# Substitutions in a nanobody against a phosphohistidine phosphatase

The target was a phosphohistidine phosphatase from Gammaproteobacteria, or possibly one domain of it: MKMLTLVRHAKSSWKDPELSDFDRPLNKRGKRDLPLMAARLVDMNIQPDLILSSGARRAMATAELIAMEQDYSTDKIIEIPELYHARSETLINLLQSQSDHYRSILVVGHSPTLEMASFYLTQELIPKFPTSGVIQLALSITSWEEVAESCGTLERLDYPKLHP

The starting nanobody, numbered sequentially rather than by an antibody scheme, was: QVQLQESGGGLVQPGGSLRLSCAASGDVFSILAMGWYRQSPGKQRELVATIYRDGVPAHVYSVKGRFTISRENAKNAWYLQMNSLKPEDTGVYYCHALSGGNRESWGQGTQVTVSS

Predicted complex (target, then binder):
Amino acid sequence: MKMLTLVRHAKSSWKDPELSDFDRPLNKRGKRDLPLMAARLVDMNIQPDLILSSGARRAMATAELIAMEQDYSTDKIIEIPELYHARSETLINLLQSQSDHYRSILVVGHSPTLEMASFYLTQELIPKFPTSGVIQLALSITSWEEVAESCGTLERLDYPKLHP
Amino acid sequence: QVQLQESGGGLVQPGGSLRLSCAASGDVFSILAMGWYRQSPGKQRELVATIYRDGVPAHVYSVKGRFTISRENAKNAWYLQMNSLKPEDTGVYYCHALSGGNRESWGQGTQVTVSS
């Protein structure tokens, strides 16, 4: 069995109009919510062997804080610029080319790519997936090459407003 | 089976550049991902960069902006352009291929040494 955790980047700022969308930093709410959700990943016993992130600034910042809480070297986060505004198929193909030495992969990315990939993998609709949201999937596969439609189940959906 | 041969390592000063090359032969049509790992002194072998299915490149954060993986399909080859090299980049660099059936192939390694 393989585990897949999908994390939507934390909330970002629009305050600097000279920055491109790709380069927008986290805002105050994102900086508040992200440590709480990173701590919840630890409480869920999510221990990623591999962290993948889009190249967008907000996604990398999210991945870095998660890595620090997981005692995962931030230098070993894998940056994949093509996950920025990607089709869900791009994410599925990336997963299909992963080494089976990885049991638990965590991906930091964007809406709607993550929701669409989750639906492809589980055939379950996600009612709400805000920033700093977490989808945890259990994939009934022995090899990442076997990633396919309906190969997984939704184990957990979590996000900041579920926890006062 | 896939056979891999790397070249292009060597000794270079900090701030310098090297280009690593990997050539694949054998069952090359089975390759799903192709990449580079490195093993620094006293550490485990770690991923540096890979090209996933459909030609999607990926790099570890520590080499962002300095290293670039590329491929040349006609030659069954892939490359690692390493710029702005630092002493911490010192290690043995291995080309790697992941093939169908979870088969992994490794080169013999090429030494990269970054020292004044």

All structures and binding outcomes described here were computed, and none was measured.

## CDR2 and CDR3 along the target's Ile80 strand and Gln98 loop

With Ala58→Val in CDR2, predicted binding came out far weaker than for the starting design. The alanine had rested against target Ile80, whereas the valine variant could not be placed reliably on the target. The site may have been too tight for a branched side chain.

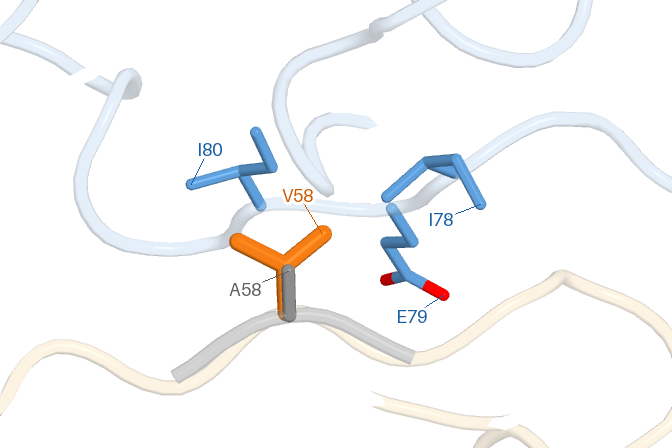
Ala58→Val, laid onto the earlier design's pose, near target Ile78, Glu79 and Ile80, with the old side chain gray, the new one orange and target residues blue. The close-ups each come from a single predicted structure, whose polar contacts are dashed; only those that persist from model to model count as bonds in the text.

The second step, Leu98→Phe in CDR3, greatly diminished predicted binding. Like the leucine, the ring lay against target Gln98 and Ser99. The backbone of binder Gly101 gained a hydrogen bond to target Asp100, but binder Tyr52 left target Ile80, and binder Arg53 and Ser62 lost backbone hydrogen bonds to target Ser97 and Asp75. Such scattered losses suggested that the larger ring had shifted the nanobody.

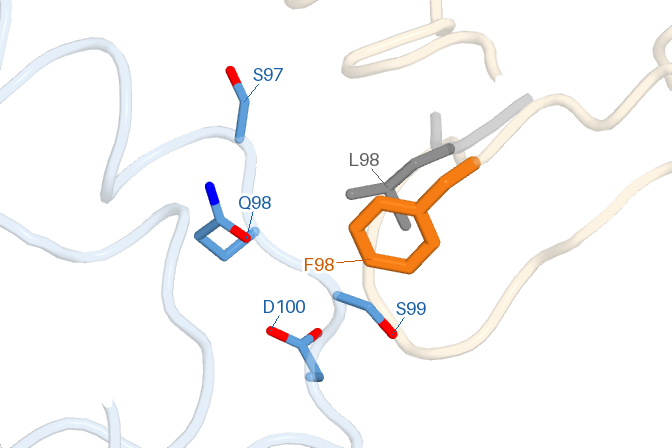
Leu98→Phe beside target Ser97, Gln98, Ser99 and Asp100.

Carrying Pro57→Lys in CDR2, the binder was predicted to outperform the starting design and became the current lead. Both residues only grazed the target from Glu79 to Glu82. Binder Val60 gained packing against target Lys76, while binder Tyr52 lost its packing against target Ile80 and Gln98, and binder Arg53 its hydrogen bond to target Gln96. These contacts did not explain the gain, although a positive charge near the glutamates, or a freer backbone, may have helped.

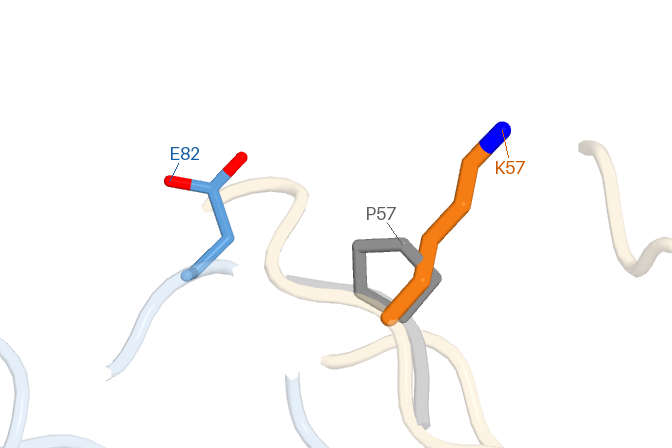
Pro57→Lys near target Glu82.

Against the target, Tyr52→Gly in CDR2 made for a worse binder than the current lead in the prediction. The tyrosine had covered target Leu94 and Ser97 and hydrogen-bonded to target Gln98; glycine kept no stable contact. New contacts from binder Leu98 to target Ser97 and from binder Asn102 to target Asp100 apparently could not replace the ring and its hydroxyl.

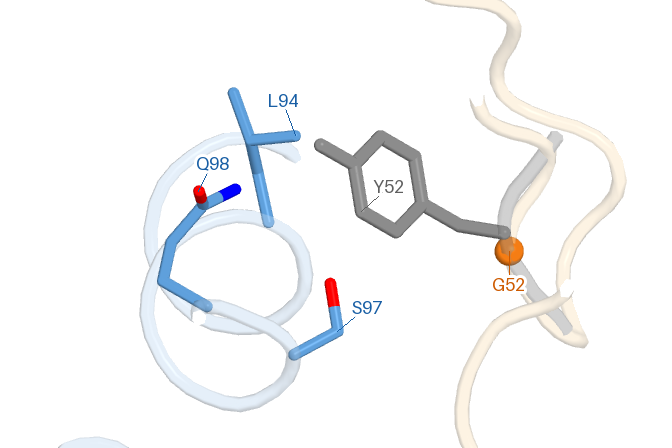
Tyr52→Gly facing target Leu94, Ser97 and Gln98.

With Asn102→His in CDR3, modelled binding came out weaker than for the current lead. Histidine still lay against target Asp100 but lacked the asparagine's hydrogen bond to that residue's backbone, perhaps because the rigid ring held its polar atoms at the wrong angle.

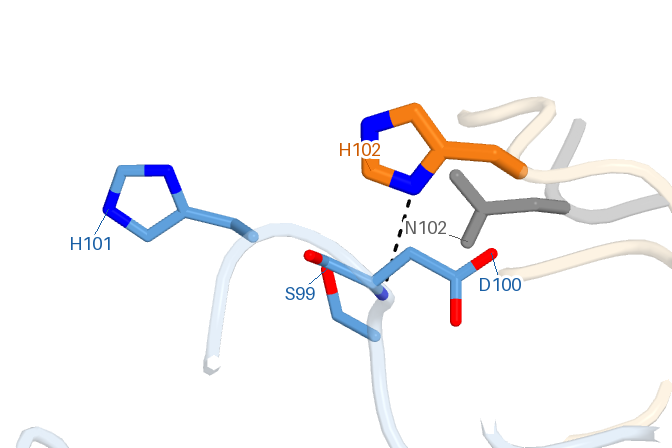
Asn102→His beside target Ser99, Asp100 and His101.

The next substitution, Ala58→Leu, sharply diminished predicted binding. In place of the alanine's contact with target Ile80, there was again no dependable arrangement of the complex. Moving the branch farther from the backbone than in valine had not helped.

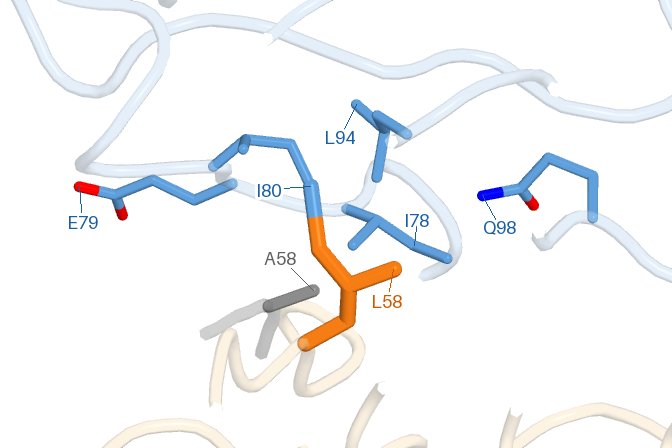
Ala58→Leu among target Ile78, Glu79, Ile80, Leu94 and Gln98.

With Ala58→Met, the binder was predicted to fall far short of the current lead. Even this flexible, unbranched replacement for the methyl group on target Ile80 left the binding mode uncertain. Size therefore seemed to be the limit, plausibly because neighbouring binder His59 had to stay close enough to hydrogen-bond, backbone to backbone, with target Glu79.

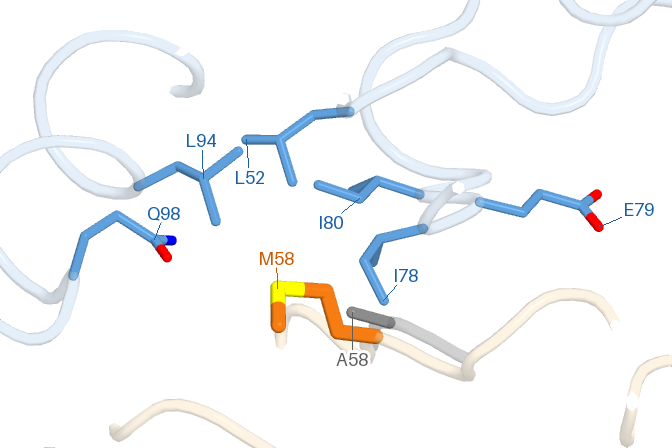
Ala58→Met among target Leu52, Ile78, Glu79, Ile80, Leu94 and Gln98.

## CDR3 and CDR1 around target Ser97 and Glu145

Gly100→Ser in CDR3 made for an essentially unchanged binder in the prediction and was not kept. Glycine and serine each only brushed target Glu145, so the added hydroxyl appeared neither to find a partner nor to obstruct one.

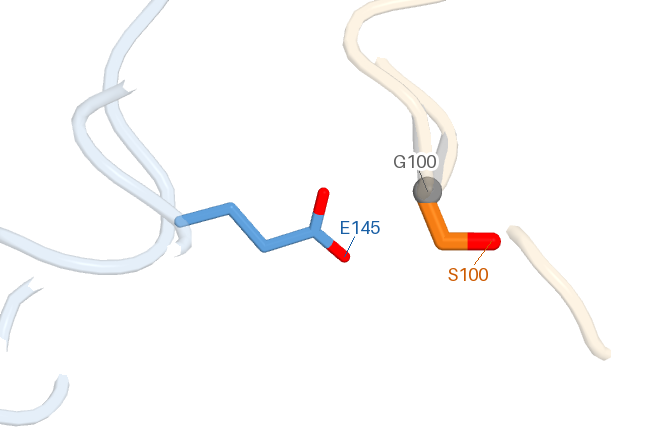
Gly100→Ser near target Glu145.

With Asn102→Gln, predicted binding came out stronger, and this variant, which retained Lys57, became the current lead. Glutamine kept the asparagine's packing and hydrogen bond to the backbone of target Asp100. It added packing against target Ser99 and hydrogen bonds to the target's Gln98 backbone and Asp100 and Glu145 side chains, while its own backbone also bonded to Glu145.

Elsewhere, binder Tyr61 regained packing against target Glu64, binder Leu98 left target Gln98, and binder Glu104 lost its hydrogen bond to target Ser99. The extra methylene probably let the amide, both a donor and an acceptor, reach partners that neither asparagine nor histidine could.

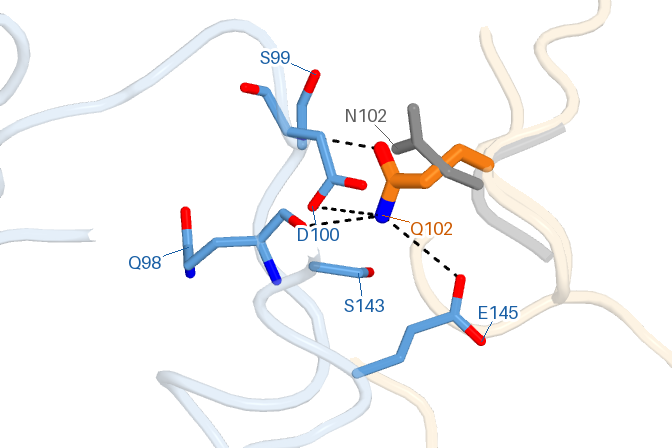
Asn102→Gln among target Gln98, Ser99, Asp100, Ser143 and Glu145.

In CDR1, Ala33→Tyr greatly diminished modelled binding. The alanine had scarcely met target Ser97, and the tyrosine only skimmed Ser97 and Ser99. Binder His59 gained contacts with target Glu79 and Pro81, but the backbone of binder Gln102 lost its hydrogen bond to target Glu145. The ring may have crowded the binder's loops, although the contacts did not account for so large a loss.

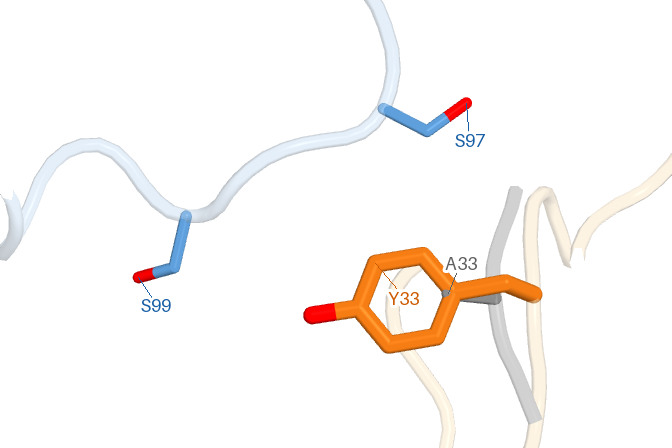
Ala33→Tyr near target Ser97 and Ser99.

Given Gly101→Lys in CDR3, the binder was predicted to perform like the current lead, which stayed in place. Both residues hydrogen-bonded to target Glu145 through the backbone, and the lysine formed no salt bridge, which probably explained why the side chain mattered little.

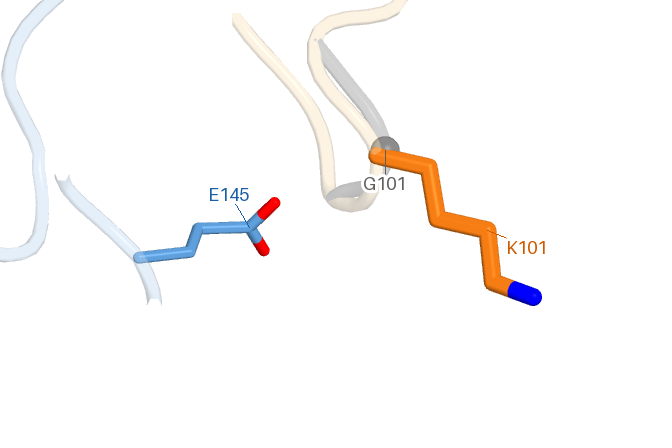
Gly101→Lys beside target Glu145.

Against the target, Leu32→Lys in CDR1 made for a binder of about the same predicted strength, and it was not carried forward. The leucine's packing against target Ser97 and Glu145 gave way to a salt bridge with Glu145. Binder His59 gained contacts with target Glu79 and Pro81, whereas binder Tyr61 lost packing against target Glu64 and binder Gln102 its backbone bond to Glu145. The gains and losses appeared to cancel.

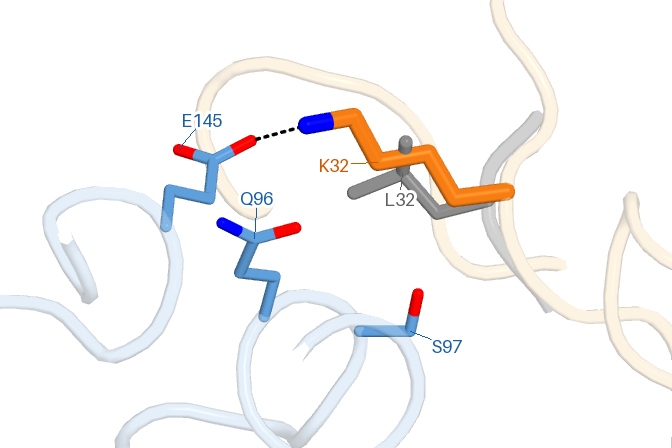
Leu32→Lys near target Gln96, Ser97 and Glu145.

## CDR2 and CDR3 from target Glu82 to Ser99

With Val56→Tyr in CDR2, predicted binding came out far weaker than for the current lead. Tyrosine kept the valine's contact with target Glu82 and extended to target Thr90, while binder Asp54 recovered a hydrogen bond to target Asn93. These added contacts left the loss unexplained, though the ring may have been awkward to accommodate beside a charged residue.

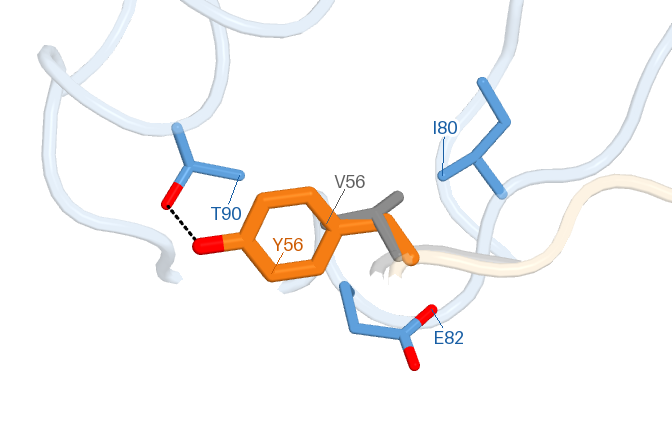
Val56→Tyr near target Ile80, Glu82 and Thr90.

Tyr52→Met also diminished predicted binding. Methionine still reached target Leu94 but lost the tyrosine's contact with target Ser97 and hydrogen bond to target Gln98. Binder Ala58 and Leu98 also came away from target Ile80 and Ser99, respectively. Taken with the glycine variant, this suggested that the site needed the ring, its hydroxyl or both.

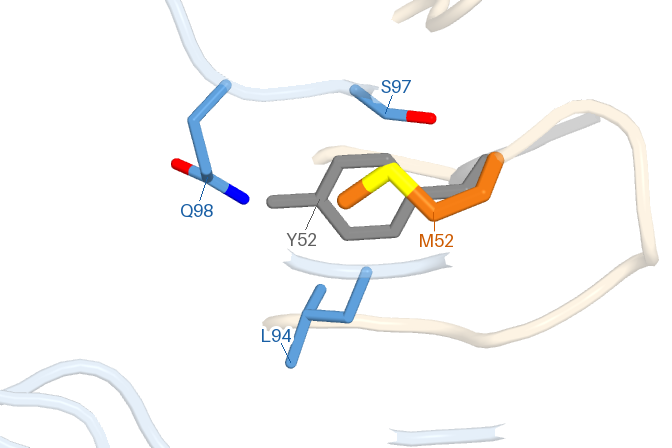
Tyr52→Met facing target Leu94, Ser97 and Gln98.

With Leu98→Ser, the binder was predicted to underperform the current lead by a wide margin. The leucine had rested on target Ser99, whereas serine held no lasting contact. Binder Arg103 gained a salt bridge to target Glu145, but binder Leu32 and Gly101 lost their contacts with that glutamate, and binder Gln102 its bond to the target's Gln98 backbone. Since phenylalanine had also fared poorly, leucine seemed to have the size and shape to hold CDR3 in position.

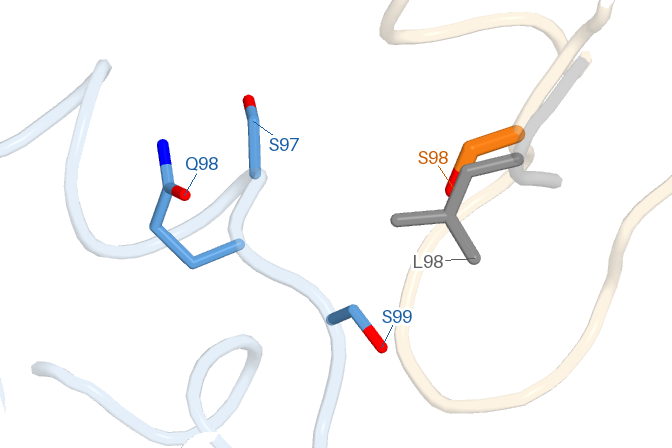
Leu98→Ser beside target Ser97, Gln98 and Ser99.

## What the target wants from a binder

The best design combined Pro57→Lys and Asn102→Gln and was predicted to bind far better than the starting nanobody: QVQLQESGGGLVQPGGSLRLSCAASGDVFSILAMGWYRQSPGKQRELVATIYRDGVKAHVYSVKGRFTISRENAKNAWYLQMNSLKPEDTGVYYCHALSGGQRESWGQGTQVTVSS

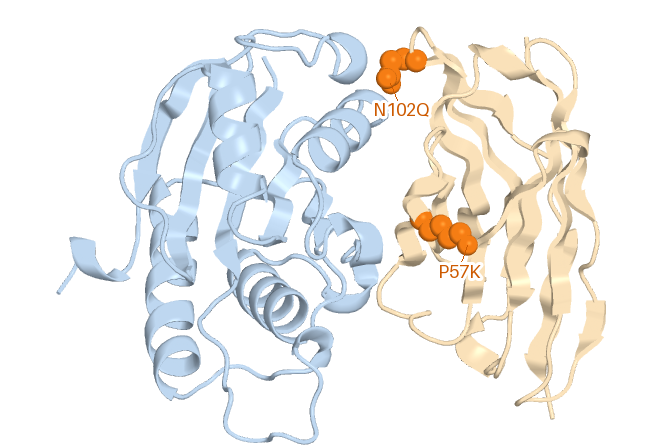
The final complex, with the target pale blue, the binder pale orange and the side chains that differ from the start shown as orange spheres.

Along the target's strand, the predictions favored alanine at binder position 58 against Ile80, valine over tyrosine at 56, and lysine over proline at 57. The adjoining contacts were never varied directly: binder His59 and Tyr61 paired with the backbone of target Glu79 and Ile77, binder Leu47 and Val60 covered target Ile78, and binder Lys64 formed a salt bridge with target Glu79.

From target Leu94 to Asp100, the predictions favored a binder with tyrosine at 52 for packing and hydrogen bonding, leucine at 98, and the long, flexible amide of glutamine at 102, which also reached target Glu145. Binder positions 32, 100 and 101 tolerated the substitutions tried, but added positive charge near Glu145 brought no predicted gain. The changes to avoid were added bulk at binder positions 33, 56 and 58, a much larger or smaller side chain at 98, and the loss of the hydrogen-bonding groups at 52 and 102.